# Sequence changes in a nanobody against Treponema holo-[acyl-carrier-protein] synthase

The target is holo-[acyl-carrier-protein] synthase from Treponema: MSSVLGIGCDIAGVERFRKWVSSPAMIARFFNSKEILYDSSASEQRLCEHYAVRFAAKEAFSKALGTGLSGFDLRDVYIVKDKNSRPFVAVQGRAREVLEKICGKNCSVHVSLSHEKEYAMAFVVIEG

The starting binder is a nanobody, numbered sequentially along its chain: QVQLVESGGALVQPGGSLRLSCAASGFGFISLMSRWYRQAPGKEREWVATIIVGGNKTAYEDSVKGRFTISRDDARNTVYLQMNSLKPEDTAVYYCAKMFLDRSVFGFFNSWGQGTQVTVSS

A model of the two together, with the target as the first chain:
Amino acid sequence: MSSVLGIGCDIAGVERFRKWVSSPAMIARFFNSKEILYDSSASEQRLCEHYAVRFAAKEAFSKALGTGLSGFDLRDVYIVKDKNSRPFVAVQGRAREVLEKICGKNCSVHVSLSHEKEYAMAFVVIEG
Amino acid sequence: QVQLVESGGALVQPGGSLRLSCAASGFGFISLMSRWYRQAPGKEREWVATIIVGGNKTAYEDSVKGRFTISRDDARNTVYLQMNSLKPEDTAVYYCAKMFLDRSVFGFFNSWGQGTQVTVSS
Repeated sequence: MSSVLGIGCDIAGVERFRKWVSSPAMIARFFNSKEILYDSSASEQRLCEHYAVRFAAKEAFSKALGTGLSGFDLRDVYIVKDKNSRPFVAVQGRAREVLEKICGKNCSVHVSLSHEKEYAMAFVVIEG
Repeated sequence: QVQLVESGGALVQPGGSLRLSCAASGFGFISLMSRWYRQAPGKEREWVATIIVGGNKTAYEDSVKGRFTISRDDARNTVYLQMNSLKPEDTAVYYCAKMFLDRSVFGFFNSWGQGTQVTVSS
């Protein structure tokens, strides 16, 4: 029988990311290349929403672990989409090591993303 | 399944205050997020406020910032909307919506309450 090992949630203001999306260095600092939106036709608003919700997901993940952002690179926890456009959390590097140390090698990470107006929200559940 | 019951709607004068409540019942579900929406006659339903579990982070629609406060009481499985400095334009049916985790299937779902009427009139 599986159990909930951790829950984390976060809200991020979309407007916060306006200065971030105009700075490739800022994006590269916090986001894995696999979650960068390369669509040159995307509006500034869409870029801000894209990164705001993914940043909220990284924060939610750290809260679900109970460690905060200490001890791993935010780029090692990122959102990708499957064939059906469902989001899932990819965890690699030191973030994977921390996850496995706290929660075991067979845990599953579940995510839900949403927004209301200029606020992005993310919810992470770790199942063991 | 989860049942949401809203209460606290009333007729009040401009400048008055009300506290709305939204109580959840049911087993096997964890509340992750609670939201309030409102719908005035002839208008589209609009988002008012959100609170999430973990750190009590909140967000508010601009027209209610500083006047409304969303809060939660986990022991009573209840979320509140404290409304101060009420204006006639706050007149609406107020709806509670909650997002839950279903522990048995690890799925996320939303549930809505029936609504409670708030009328601000002299």

All structures and outcomes here come from computational prediction, and none is a laboratory measurement.

(1) The first variant carries M33H in the binder's CDR1, where the methionine rests against target F123. The change is predicted to make the nanobody a looser binder than the parent sequence, here the starting design, and is dropped. H33 cannot be placed reliably, but a polar imidazole is probably a poorer partner for the phenyl ring than a flexible, nonpolar methionine.

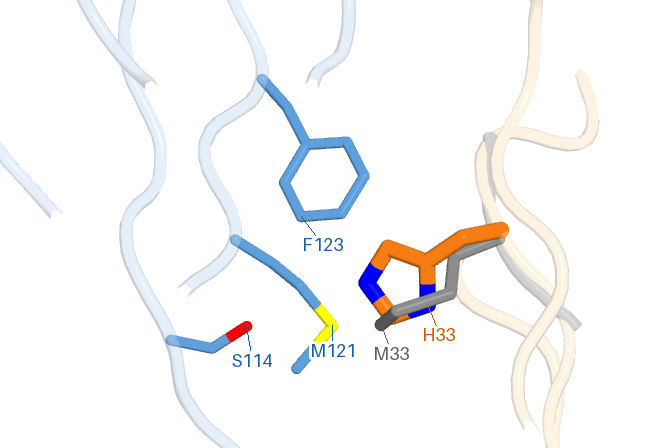
M33H is overlaid on the parent pose near target S114, M121 and F123, with the old side chain gray, the new one orange and target residues blue. Throughout, dashed lines are the polar contacts of just the one model drawn; some don't hold up in repeat predictions, and the text doesn't count them.

(2) V53L lengthens a CDR2 side chain that sits against target C9. For this variant, predicted binding improves, and V53L enters the parent sequence. L53 only grazes target I7 and C9, and binder K57 loses its hydrogen bond to the backbone of target I11. Longer reach may suit this nonpolar patch, but the contacts do not clearly explain the gain.

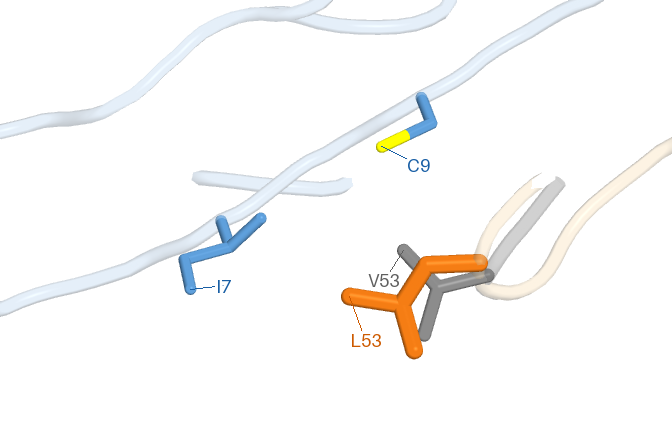
V53L is shown with target I7 and C9.

(3) I52V+F108D alters two loops. I52 in CDR2 contacts target C9, D10, I11 and F123, while F108 in CDR3 covers target H110, V111, S112 and V125. The pair sharply lowers predicted affinity and is discarded. No dependable complex emerges. Trimming the isoleucine and placing a charge against a partly nonpolar strand surface could each contribute.

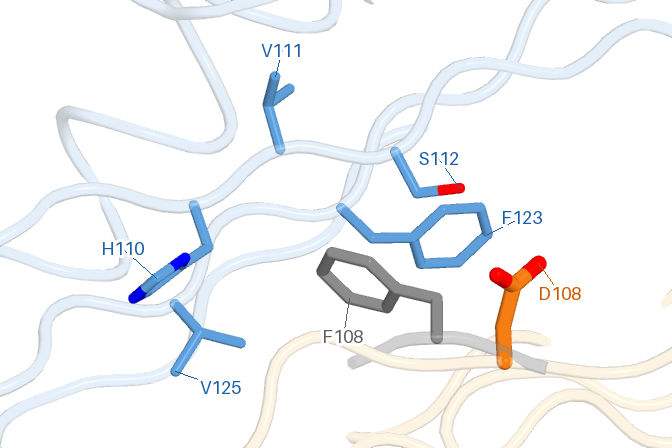
F108D is overlaid on the parent pose beside target H110, V111, S112, F123 and V125.

(4) T58A shortens a CDR2 residue in marginal contact with target I11. Predicted affinity is roughly maintained, and the parent sequence stays as it is. A58 keeps the same light contact, although a salt bridge between binder E61 and target K117 disappears. The threonine's hydroxyl and methyl groups appear to add little.

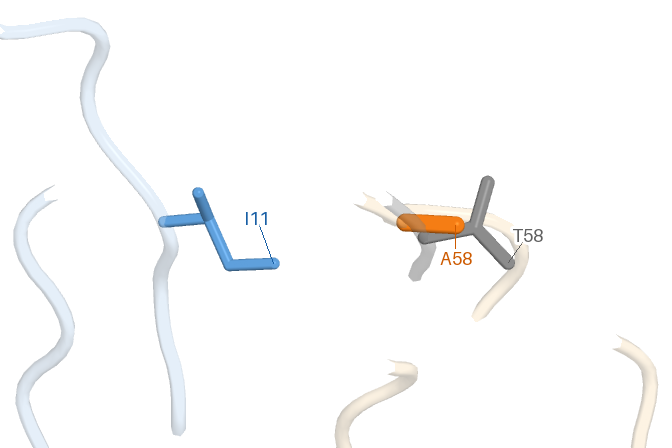
T58A is shown with target I11.

(5) R35L replaces a CDR1 arginine that forms a salt bridge with target E116. For this variant, computed affinity declines steeply, and the change is not adopted. The binding mode is uncertain. Leucine cannot pair with a carboxylate, and in this parent sequence nothing seems to make up for the loss.

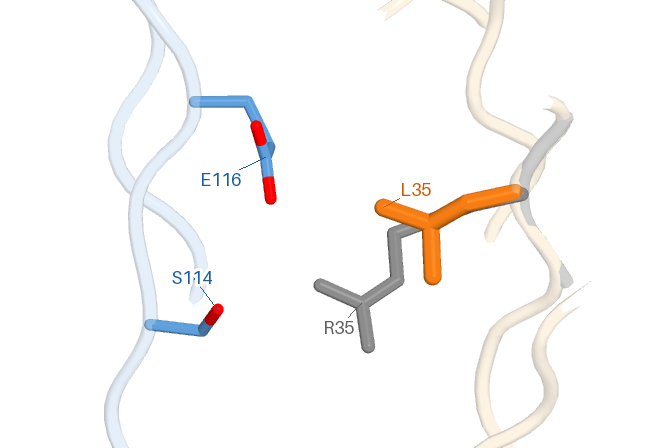
R35L is superimposed on the parent pose near target S114 and E116.

(6) L53I+F106Y changes the leucine that skims target I7 and C9, together with a CDR3 phenylalanine lying against target S3, V4, H110, V125 and E127. In terms of predicted binding, the pair is a large step backward and is rejected. The new contacts cannot be assigned. Either branching near the backbone at position 53 or an added hydroxyl at position 106 may fit poorly.

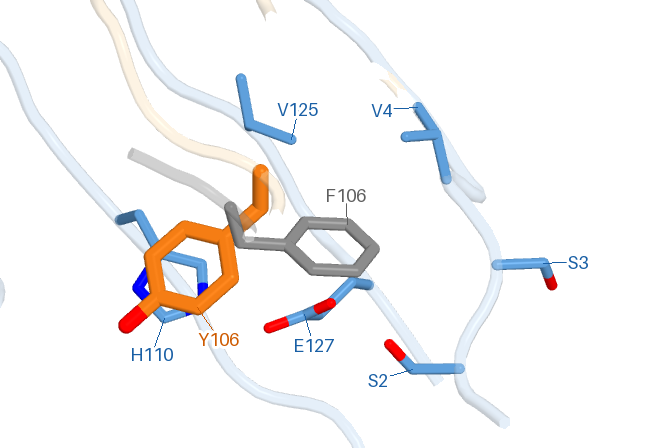
F106Y is shown among target S2, S3, V4, H110, V125 and E127.

(7) M99T+F108L shrinks two CDR3 residues. M99 touches target S112 and F123, and F108 touches target H110, V111, S112 and V125. The pair is expected to make a much looser binder, so the parent sequence stands. No trustworthy pose results. The smaller side chains may leave these strands poorly covered, though their separate effects are unknown.

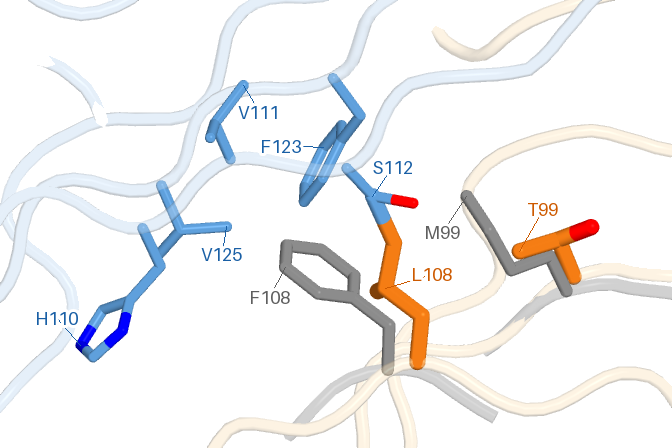
M99T+F108L is shown with target H110, V111, S112, F123 and V125.

(8) F108H changes only the ring that covers target H110, V111, S112 and V125. For this variant, predicted binding deteriorates severely, and F108 is retained. The histidine's placement is unresolved. Since histidine is also flat and aromatic, the site probably depends on the greater size or hydrophobicity of phenylalanine.

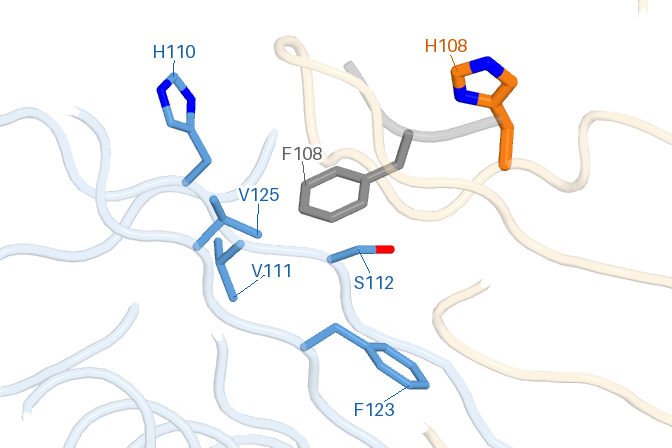
F108H is overlaid on the parent pose with target H110, V111, S112, F123 and V125.

(9) G107A adds a methyl group between binder F106 and F108, at a CDR3 position with no persistent target contact. The change raises predicted affinity and joins V53L in the parent sequence. A107 makes no lasting contact either, so contacts do not explain the result. Alanine allows fewer backbone conformations than glycine and may steady the two flanking rings.

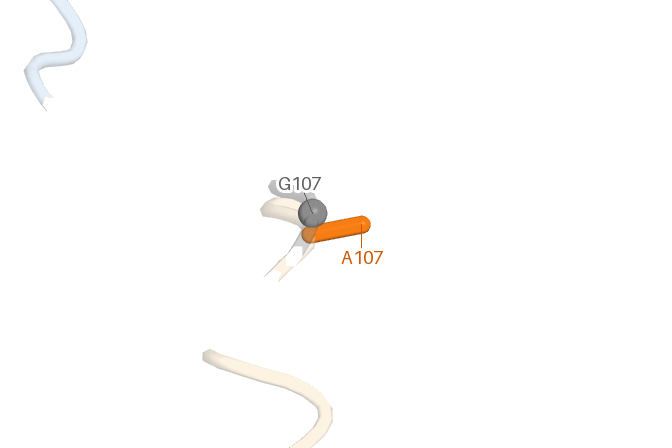
G107A is shown with no target residue near enough to draw.

(10) F106S removes the ring that lies against target S2, S3, V4, H110 and E127. Predicted affinity is greatly worsened, and the change is dropped. The model gives no reliable arrangement of the complex. A small, polar serine probably cannot span the target's N-terminal segment and the nearby strands as phenylalanine does.

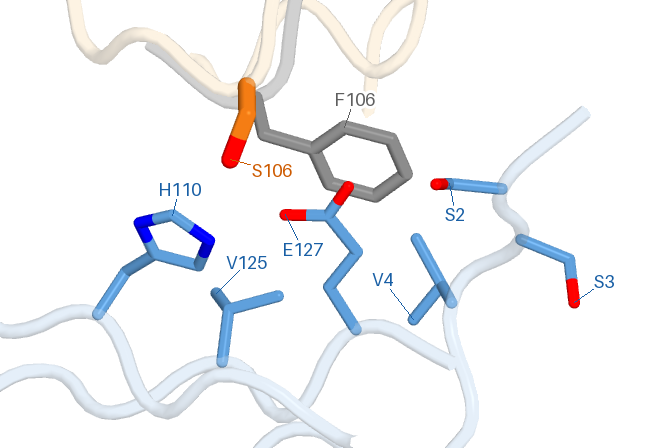
F106S is superimposed on the parent pose among target S2, S3, V4, H110, V125 and E127.

(11) I52L+F106Y alters the isoleucine on target C9, D10, I11 and F123 and the ring on target S2, S3, V4, H110 and E127. For this variant, modelled affinity declines sharply, and neither change is kept. Its contacts are undetermined. Both variants containing F106Y fare badly, which casts suspicion on the hydroxyl, but neither tests it alone.

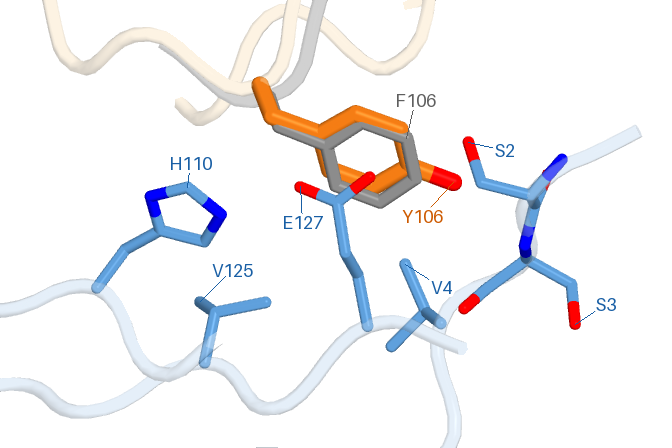
F106Y is shown beside target S2, S3, V4, H110, V125 and E127.

(12) I52L+F108H pairs the same CDR2 change, over target C9, D10, I11 and F123, with replacement of the ring on target H110, V111, S112 and V125. In terms of predicted binding, this is a major step back, and the parent sequence is unchanged. No credible pose is found. F108H could suffice to explain the loss, given variant 8, so the effect of I52L remains open.

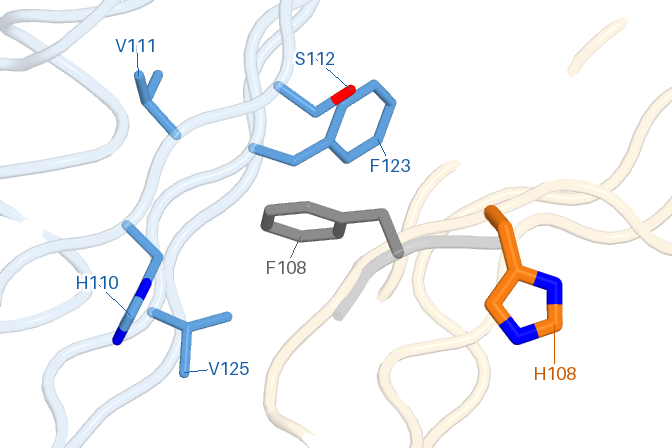
F108H is superimposed on the parent pose near target H110, V111, S112, F123 and V125.

(13) I30M+L53M replaces I30 in CDR1, which contacts target I7, and L53, which in this parent sequence rests on target C9. The pair is predicted to make a far looser binder and is discarded. Neither methionine can be located with confidence. Both remain nonpolar, so their shape or added flexibility may be responsible, at either position or both.

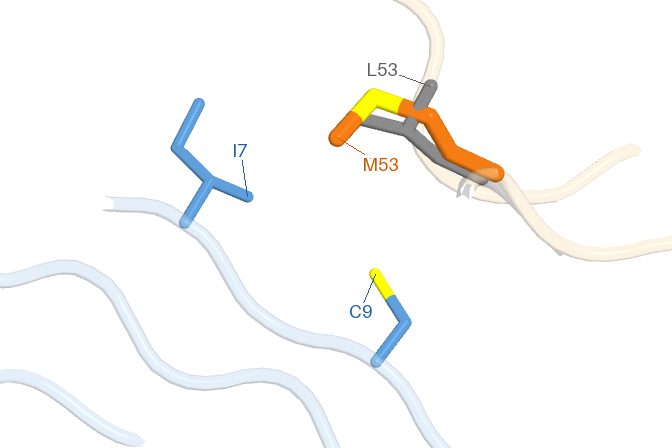
L53M is shown with target I7 and C9.

(14) R35W+F108R replaces the arginine paired with target E116 and the ring on target H110, V111, S112 and V125. For this variant, computed binding deteriorates heavily, and the pair is rejected. The interface is poorly defined. A charge at position 108 plausibly disrupts nonpolar packing, although the bulky, uncharged tryptophan may also contribute.

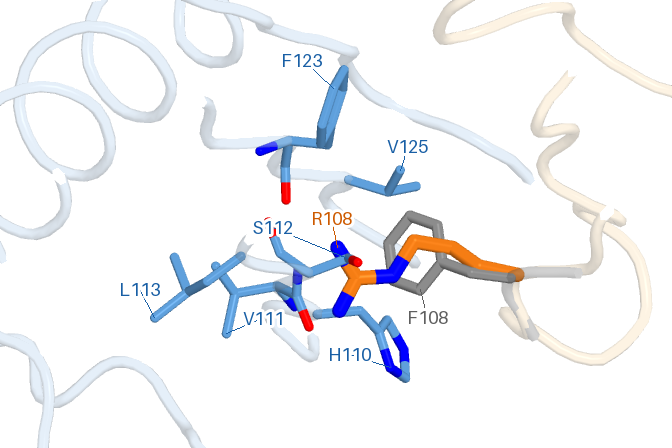
F108R is overlaid on the parent pose with target H110, V111, S112, L113, F123 and V125.

(15) L53F+T58A changes two CDR2 residues, the leucine on target C9 and the threonine that brushes target I11. The pair raises predicted affinity, and both changes are carried forward alongside G107A. F53 lies against target I7 as well as C9, while A58 still only brushes target I11. Because T58A alone is about neutral in variant 4, the ring's broader nonpolar contact is the likelier cause.

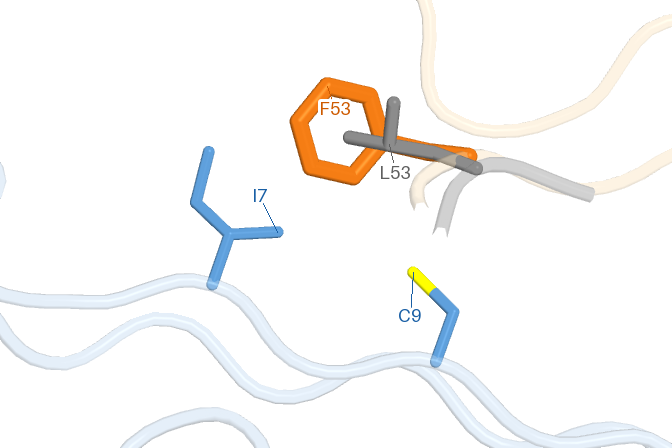
L53F is shown with target I7 and C9.

(16) K57Y+F106N alters CDR2 and CDR3. K57 forms a salt bridge with target D10, contacts target I11 and hydrogen bonds to its backbone, and lies near the like charge of target K63. F106 covers target S2, S3, V4, H110 and E127. Predicted affinity is much worsened, and both changes are dropped. The new contacts are uncertain, but losing the salt bridge, the ring at position 106 or both probably outweighs any relief of charge repulsion.

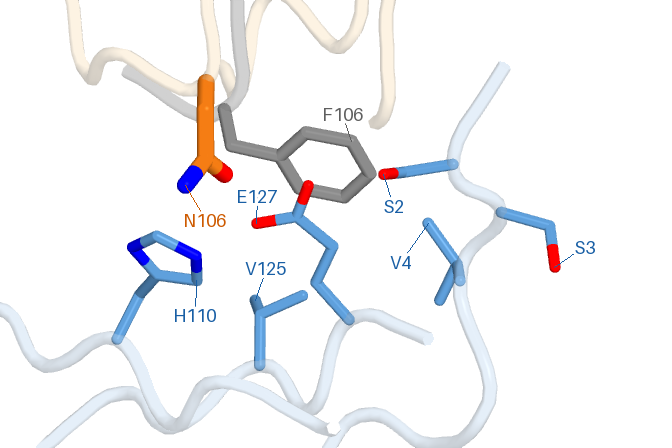
F106N is overlaid on the parent pose among target S2, S3, V4, H110, V125 and E127.

(17) R35L+R103I replaces two arginines. R35 pairs with target E116, and R103 in CDR3 just reaches target V4. For this variant, predicted affinity improves, and both changes enter the parent sequence. L35 makes only slight contact with target E116, while I103 settles against target V4. Given the large loss with R35L in variant 5, the new nonpolar contact or the intervening changes may make the salt bridge dispensable. Neither change is tested alone in this background.

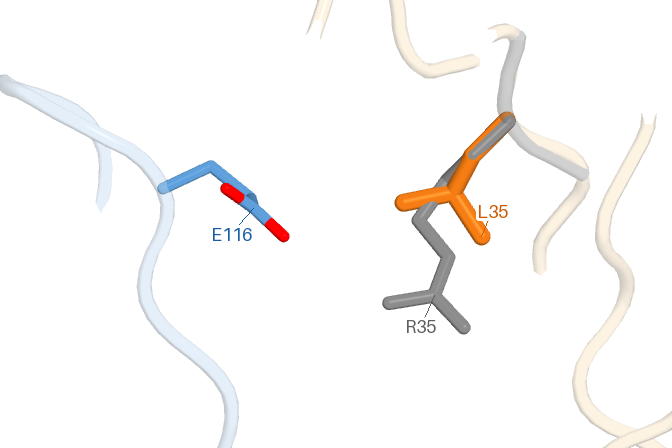
R35L is shown with target E116.

(18) I30P substitutes the CDR1 isoleucine that rests on target I7. In terms of predicted binding, it is a step backward from the parent sequence, and I30 is retained. P30 has no consistent contact with the target. The lost nonpolar contact is a likely cause, and proline may also distort the loop.

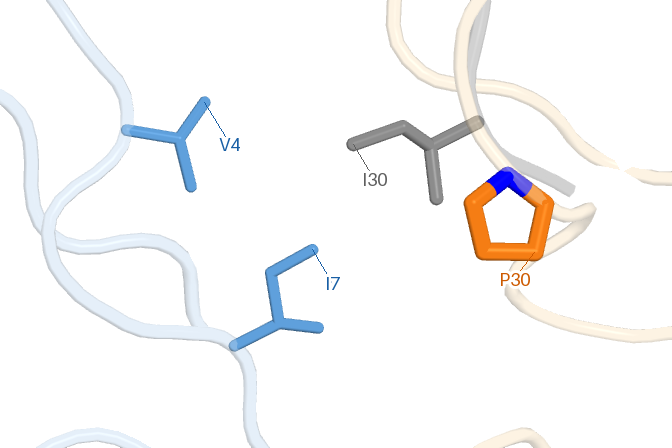
I30P is shown with target V4 and I7.

The best design overall is variant 17, which differs from the start by R35L+V53F+T58A+R103I+G107A. It is predicted to bind far better than the starting nanobody, and its interface is modelled with confidence.

Its sequence is: QVQLVESGGALVQPGGSLRLSCAASGFGFISLMSLWYRQAPGKEREWVATIIFGGNKAAYEDSVKGRFTISRDDARNTVYLQMNSLKPEDTAVYYCAKMFLDISVFAFFNSWGQGTQVTVSS

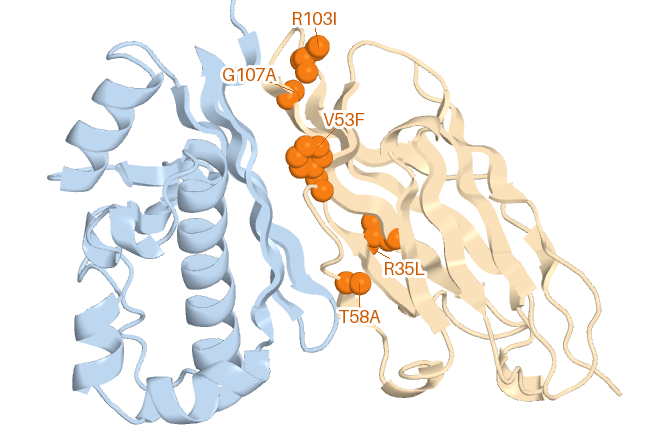
The final complex is shown with the target pale blue, the binder pale orange and the side chains that differ from the start as orange spheres.

The predictions favor a binder that covers this target's strands with well-fitted nonpolar side chains. The clearest preferences are in CDR3, for F106 against target S2, S3, V4, H110, V125 and E127, and for F108 against target H110, V111, S112 and V125. Alanine is favored over glycine between them. Around target I7, C9 and F123, the predictions favor isoleucine at binder position 30, methionine at 33 and a large hydrophobic residue, apparently phenylalanine, at 53. Binder I52, M99 and I103 extend the nonpolar surface, although these positions are changed only in combinations.

Polar contacts complete the modelled interface. Binder K57 and E61 pair with target D10 and K117, and binder Y37 and K65 hydrogen bond to target E116 and Y119, respectively. Their individual contributions are not isolated. The salt bridge from binder position 35 depends on context, and its removal is tolerated only in the design that also carries F53, A58, I103 and A107. The predictions argue against proline at binder position 30 and histidine at 33, and most strongly against smaller, polar or charged replacements for F106 and F108.